Mutating a minibinder against the Pam3 baseplate plug protein gp18

A glutamate on a proline-rich loop stands out at this binding site, with several side chains of the starting binder gathered around it. It belongs to the target, the cyanophage baseplate Pam3 plug gp18 domain-containing protein. The binder is an 83-residue miniprotein. Every structure and every effect on binding described here is computed rather than measured.

Target sequence: MRDIPLEPIPNQSLSVTIGDNRWDITVKWCGSVMAVDLKLNDLPILQGQRVVAGSDVIPYEHLQAAGNFFFITENDDLPYWEAFGDTQRMVYLTPEELANGIQP

Starting binder: GSKYKYRSRLIKAGDEWILIISSEPDEDGFEIEQKFSFPDADEQGAAKTKEEFFKGFLKHKKKLEKNFNIEIDEEKIKKVLEN

Structure prediction before any mutation:
């Protein structure tokens, strides 16, 4: 699995290239919860997906053929931008890691 | 810890100013490009004026320099925004 560096700011966008795939990720604060917009190779796959700790960012099995992302927090805390880079981080898992049952 | 070597650049995309911090590919071809539009304190999408952008940039400058291990030339940013 690979760390995706997030800054402790309410809203950020990043592009991540992994092999032949380019991901465009927006992580944004919605007033009570973080949400994610996600594109894979210019194809939007998530818009405004609310995220919680320990859950897949892409919640649909058929949409994770190129991998998935997870938020890691302490004490089951909700993802919250002030904690990014300190106690909270986002990680990427490959399709192979997901198929082998690897969990963050 | 970040193991990537980063560079910064400022662009204008439509009506938005964007600070881009990007890495070179590592040995596995992994690369990251992060985009910062420095919203106001109320979590608005992007700064709508160059004044709002510069204020937000100054607020985050030190954290960004530390986190990405770079130096961002504040005067160069200001000159680009003024043109």
């Amino acid at each position: 699995m690979r760390d995706i560096p997030l800054e402790p700011i309410p809203n950020q966008s990043l592009s991540v290239t992994i092999g032949d795939n380019r991901w465009d990720i927006t992580v944004k604060w919605c007033g009570s919860v973080m949400a994610v917009d996600l594109k894979l190779n210019d194809l939007p796959i998530l818009q405004g997906q609310r995220v919680v700790a320990g859950s897949d960012v892409i919640p649909y099995e058929h949409l994770q053929a190129a991998g998935n992302f997870f938020f890691i927090t302490e004490n089951d805390d909700l993802p919250y931008w002030e904690a990014f880079g300190d106690t909270q981080r986002m990680v990427y898992l490959t399709p192979e890691e997901l198929a082998n049952g690897i969990q963050p | 810890g970040s193991k990537y070597k980063y560079r910064s650049r400022l662009i204008k995309a439509g009506d938005e100013w964007i600070l881009i911090i990007s890495s070179e590919p590592d040995e596995d071809g992994f690369e990251i490009e992060q985009k910062f539009s420095f919203p106001d304190a109320d979590e608005q999408g992007a700064a709508k004026t160059k004044e709002e952008f510069f204020k937000g940039f100054l607020k985050h400058k030190k954290k960004l320099e530390k986190n990405f291990n770079i130096e961002i030339d504040e005067e160069k940013i200001k000159k680009v925004l003024e043109n």

The binder's third strand pairs with a target strand, with backbone hydrogen bonds from E31 and E33 to target T17 and S15. Binder F30 rests against target R2, I4, V16 and I18, while D26 and D28 form salt bridges with R2. Binder F36, L64, N67 and F68 surround the glutamate, target E7. Each candidate is made from the template, the best design so far, and compared with it.

E33N+L64G yields a binder predicted to grip the target less firmly than the template. Binder E33 pairs with target S15 and L64 lies against target E7, but the mutant cannot be placed reliably. Glycine removes a side chain and tends to destabilize helices, a plausible cause, although the two mutations are not separated.

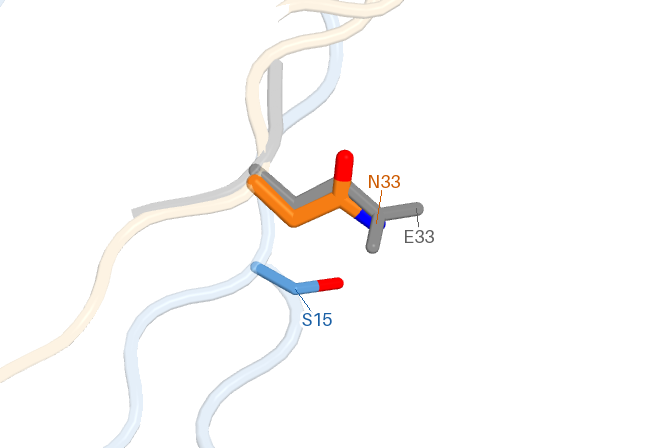
E33N beside target S15, with the old side chain in gray, the new one in orange and the target in blue. Throughout, dashed lines are the polar contacts of just the one model drawn; the description keeps to bonds found in a majority of the models.

Q34N+K35R is expected to strengthen the complex, and becomes the template. Binder Q34 hydrogen-bonds to target Q12 and the P5 backbone, whereas the shorter N34 only grazes the target. Next door, K35 hardly reaches target S13, but R35 pairs with its backbone despite approaching the positive target R22. Binder Y4 also settles against target P5. Longer strand pairing may outweigh the lost bonds, though neither mutation can be credited alone.

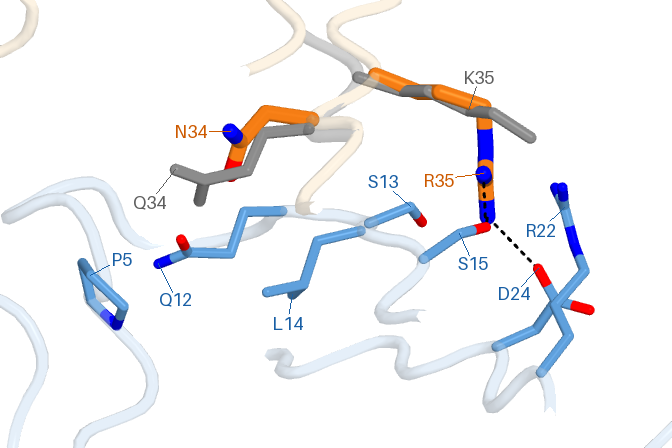
Q34N+K35R with target P5, Q12, S13, L14, S15, R22 and D24.

The Y4E+R35S variant is dropped, as it is predicted to bind worse. It replaces both the tyrosine touching target P5 and the arginine paired with target S13. No dependable bound arrangement emerges, so the new contacts and each mutation's share are unknown.

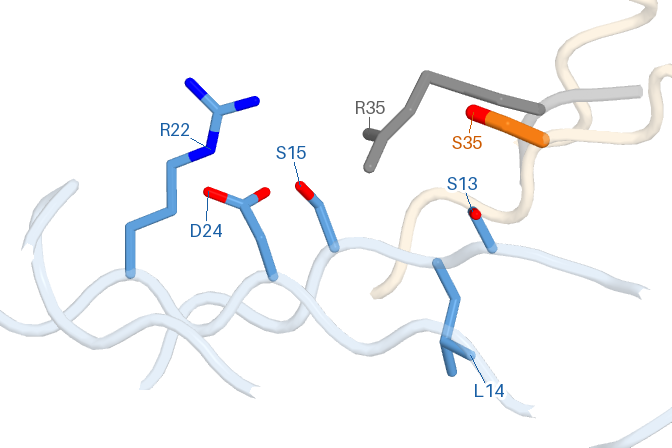
R35S with target S13, L14, S15, R22 and D24.

For N67D, the computed call on binding is strongly favorable, and the mutation is carried forward. On the binder's first helix, N67 hydrogen-bonds to target E7. Aspartate still touches E7 but trades that bond for a nearby like charge, normally a penalty. The gain may arise elsewhere: binder N34 now bonds to the target P5 backbone, and R35 to target S13 and the L14 backbone. Meanwhile, binder Y4 and I32 lose their packing against target P5 and V16, respectively.

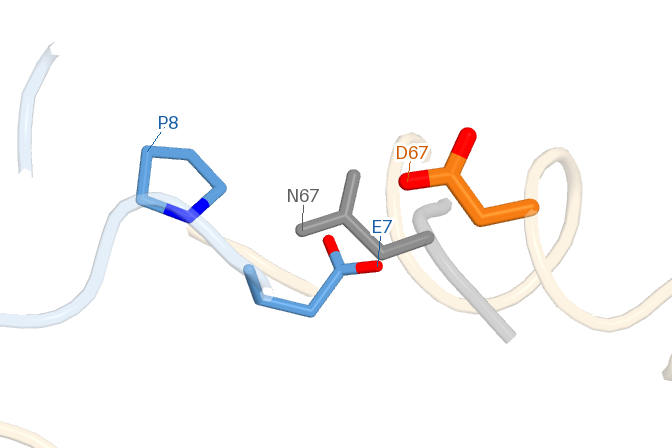
N67D with target E7 and P8.

Much weaker binding is computed for R35S alone, so the template stands. Binder R35 hydrogen-bonds to target S13, S15 and the L14 backbone, lies along S13 and L14, and forms a salt bridge with D24. Serine retains only the backbone pairing and packing with S13, suggesting that arginine's reach adds much beyond the strand pairing.

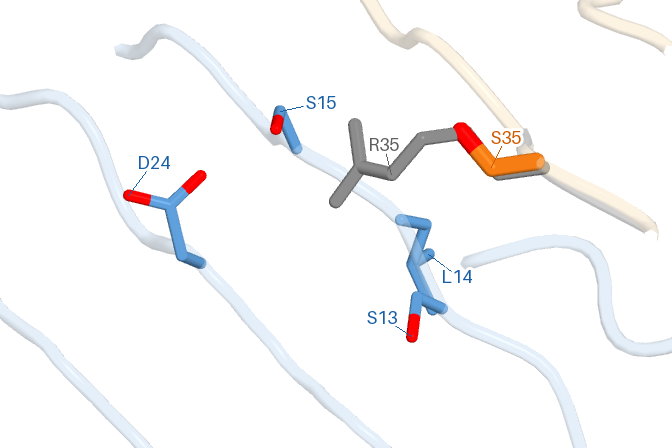
R35S with target S13, L14, S15 and D24.

R35H gives a binder modelled to hold the target less firmly, and is set aside. Histidine preserves just the backbone bond to target S13, and binder P39 loses contact with target P10. A compact polar ring apparently cannot replace arginine's long chain and multiple hydrogen-bond donors.

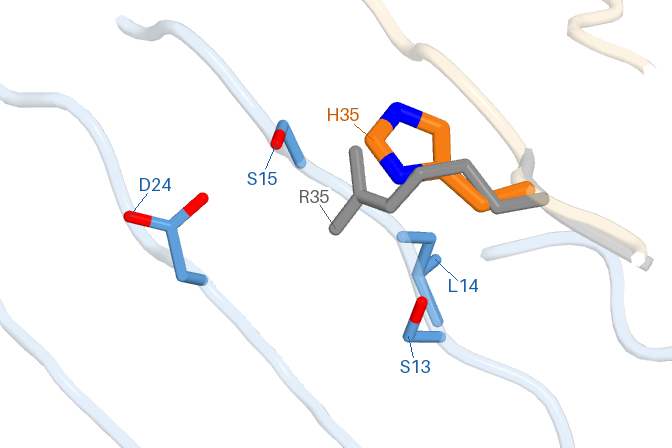
R35H with target S13, L14, S15 and D24.

K63W is expected to weaken the complex greatly, so lysine stays. From the binder's helix, K63 forms a salt bridge with target E7 and touches P8. Tryptophan keeps the P8 contact but supplies no charge, which probably matters with binder D67 so near E7. Binder Y4 also loses a hydrogen bond to target R2, and R35 loses part of its hold on target S13 and L14.

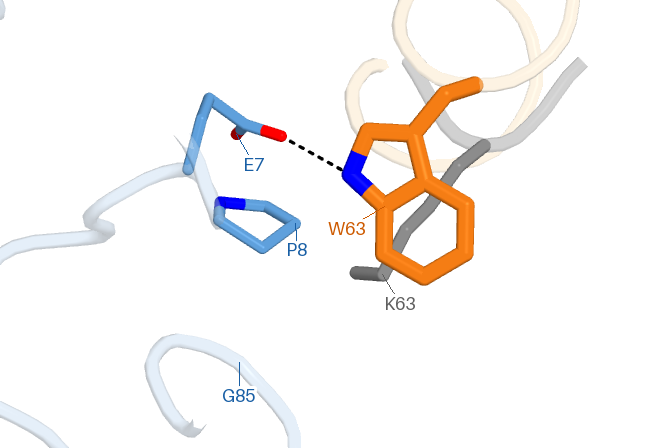
K63W with target E7, P8 and G85.

The Y4L variant is a keeper, predicted to bind better, and becomes the template. In a loop near the binder's N-terminus, Y4 hydrogen-bonds to target R2, while leucine makes no lasting target contact. Binder P39 gains packing against target I9. That may help, but the contacts at position 4 do not explain the improvement.

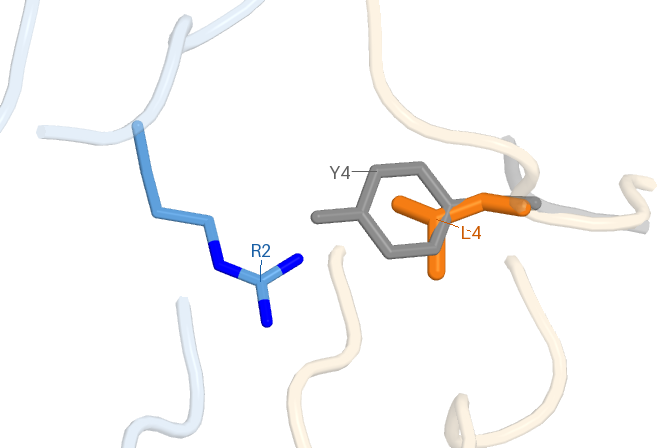
Y4L with target R2.

The reversion D67N is evaluated as unfavorable for predicted binding, and aspartate remains. Asparagine recovers its hydrogen bond to target E7, and binder I32 and H60 gain contacts with target V16 and P8. However, E7 loses its salt bridge with binder K63 and its packing with F68, and binder F38 leaves target I9. The restored bond seems not to repay those losses.

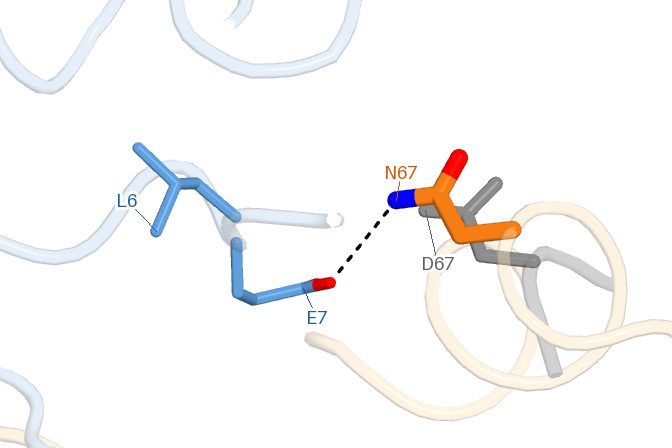
D67N with target L6 and E7.

Essentially unaltered binding is computed for E43M, and the template is unchanged. In a binder loop, E43 only brushes target P10 and N11, and methionine finds no stable partner. Binder I32 gains target V16 while P39 loses target I9, perhaps an even trade.

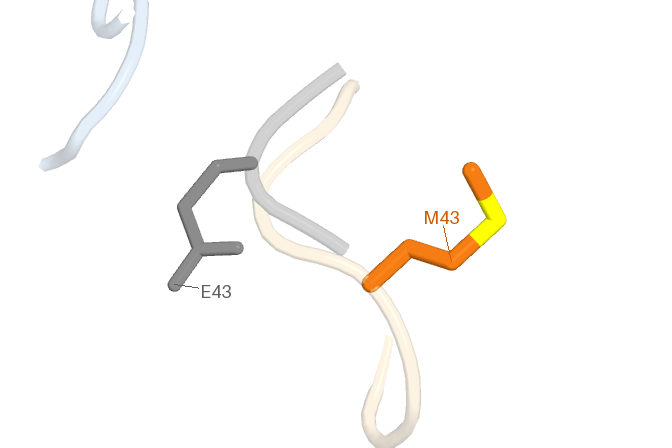
E43M, with the old binder laid onto the new pose and no target residue close enough to draw.

D67S yields a binder with a looser predicted grip than the template, and is discarded. Like asparagine, serine hydrogen-bonds to target E7, and again binder I32 gains target V16 while F38 loses I9. Binder F36 also parts from target Q12, and R35 from the L14 backbone. Both neutral replacements thus suggest that aspartate helps indirectly, through how the wider interface sits.

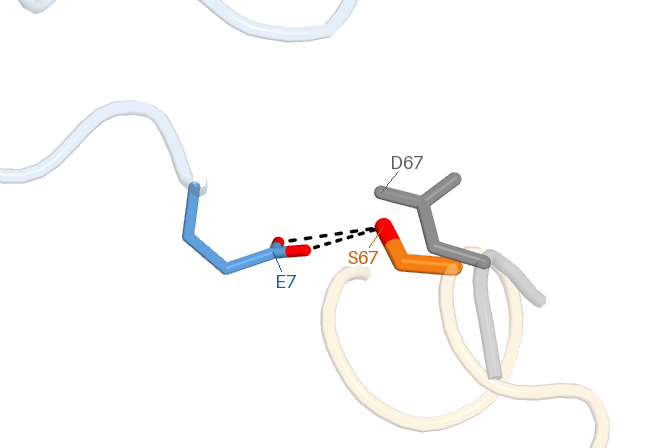
D67S with target E7.

G29L is expected to leave the complex far weaker, so glycine is retained. Binder G29 lies in the loop before the third strand, just grazing target T17. Leucine makes no steady contact, and the binder shifts, losing hydrogen bonds from R35 to target S13 and L14 and the packing of F36 against target Q12. The loop may need glycine's small size or unusual backbone freedom.

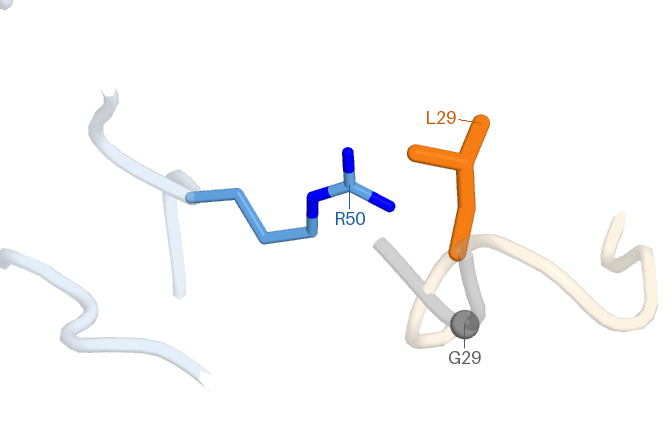
G29L with target R50, the old binder laid onto the new pose.

The S2D+E33Y variant is one to drop, with worse predicted binding. Binder S2 skims target R2, and aspartate forms no lasting contact despite its complementary charge. Y33 keeps the backbone bond to target S15 and adds packing there, and binder I32 gains target V16. Against this, binder R35 and P39 lose packing with target S13 and I9, and K63 loses its salt bridge to E7. Either mutation could be responsible.

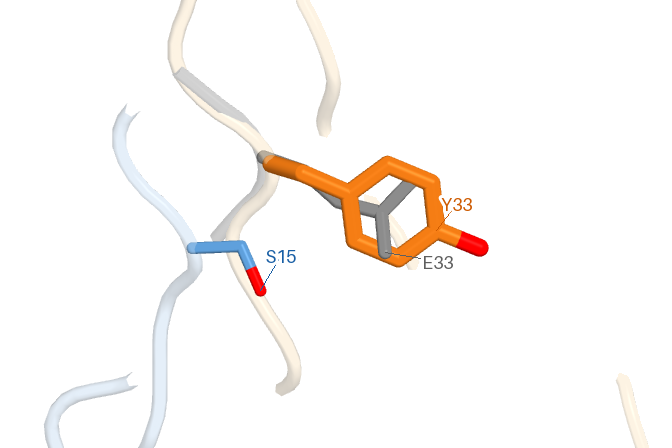
E33Y with target S15.

For Y6W+H60Q, the predicted effect on binding is strongly unfavorable, and neither is kept. On the binder's first strand, Y6 lightly touches target P5, while tryptophan has no consistent contact. On the helix, H60 rests against target I9, which glutamine scarcely reaches. Binder I32 and N34 also lose their hold on P5, and R35 loses a bond to target S13. Poorer seating of the target loop is a likely reason, with the blame unresolved between the mutations.

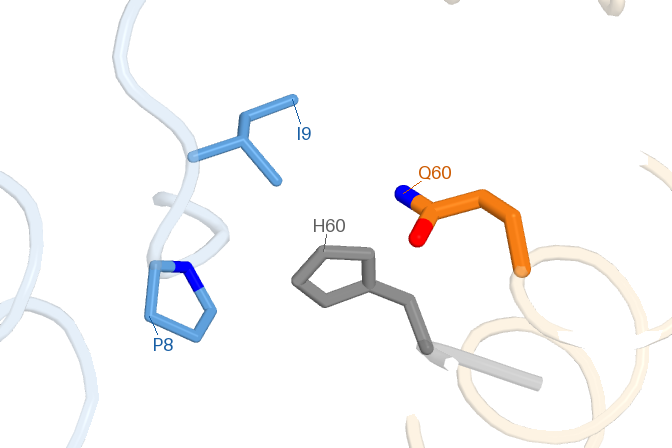
H60Q with target P8 and I9.

Weaker binding is computed for R35S on the template that now carries L4, so arginine stays. Serine keeps only the backbone bond to target S13, and binder K63 loses its salt bridge with target E7. R35 has no salt bridge to target D24 in this template, so its advantage probably rests on its contacts with S13, L14 and S15.

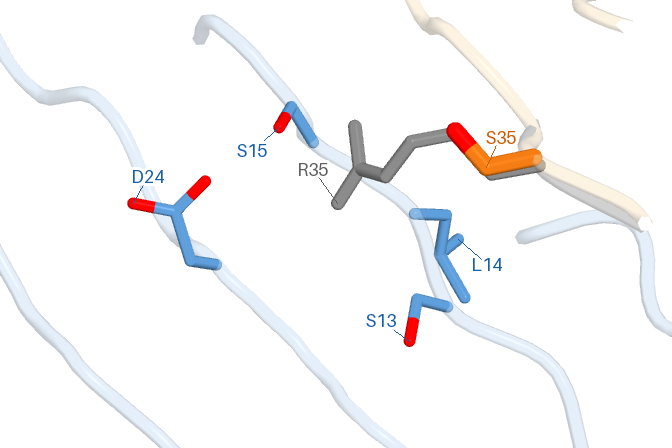
R35S with target S13, L14, S15 and D24.

E31Q yields a binder predicted to grip about as firmly as the template, and is not adopted. Glutamine loses the packing against target T17 but keeps the backbone hydrogen bond, which appears to be the main contribution of this strand position.

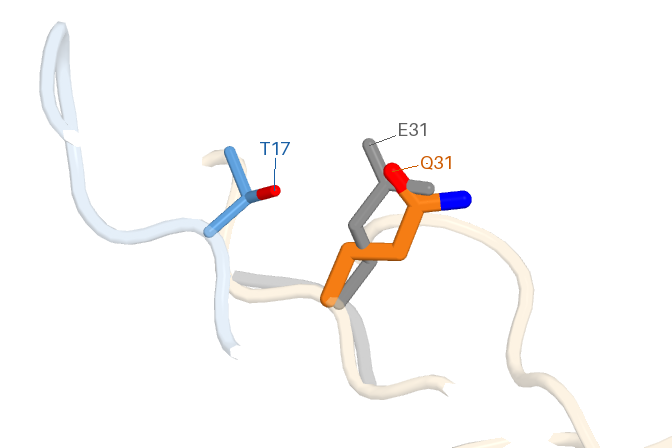
E31Q with target T17.

The best design overall is Y4L+Q34N+K35R+N67D. It is predicted to bind far better than the starting binder, and its interface is modelled with confidence.

Final binder: GSKLKYRSRLIKAGDEWILIISSEPDEDGFEIENRFSFPDADEQGAAKTKEEFFKGFLKHKKKLEKDFNIEIDEEKIKKVLEN

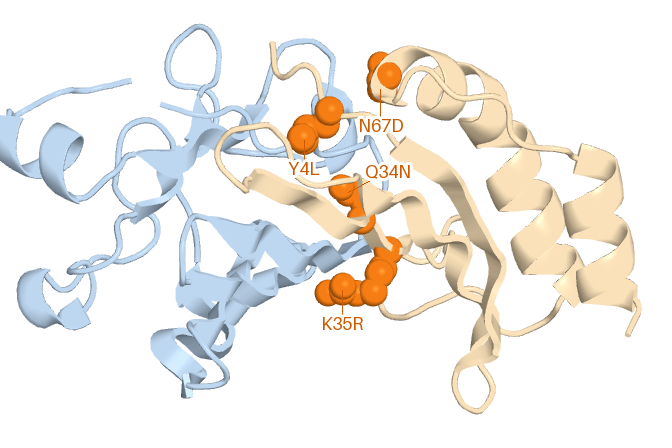
The final complex, with the target in pale blue, the binder in pale orange and the side chains that differ from the start as orange spheres.

The predictions favor a binder that pairs its strand positions 31, 33 and 35 with target T17, S15 and S13. At 35, arginine does better than serine or histidine, apparently by bonding along the target strand. Binder F30 covers the hydrophobic patch of target I4, V16 and I18, and acidic D26 and D28 meet target R2, although these positions are untested. Along the target loop, binder I32 and N34 hold P5, and the rings of F36, F38, P39 and H60 enclose I9. Around target E7, the favored helix offers a positive K63, hydrophobic L64 and F68, and aspartate at 67 despite its charge. Leucine is preferred to tyrosine at binder position 4, while E31Q and E43M make little difference.

The predictions argue against shortening binder R35, replacing K63 with tryptophan, putting leucine at G29, or swapping D67 for asparagine or serine to gain a hydrogen bond. Binder H60 and L64 also look worth preserving, though that evidence comes only from paired mutations.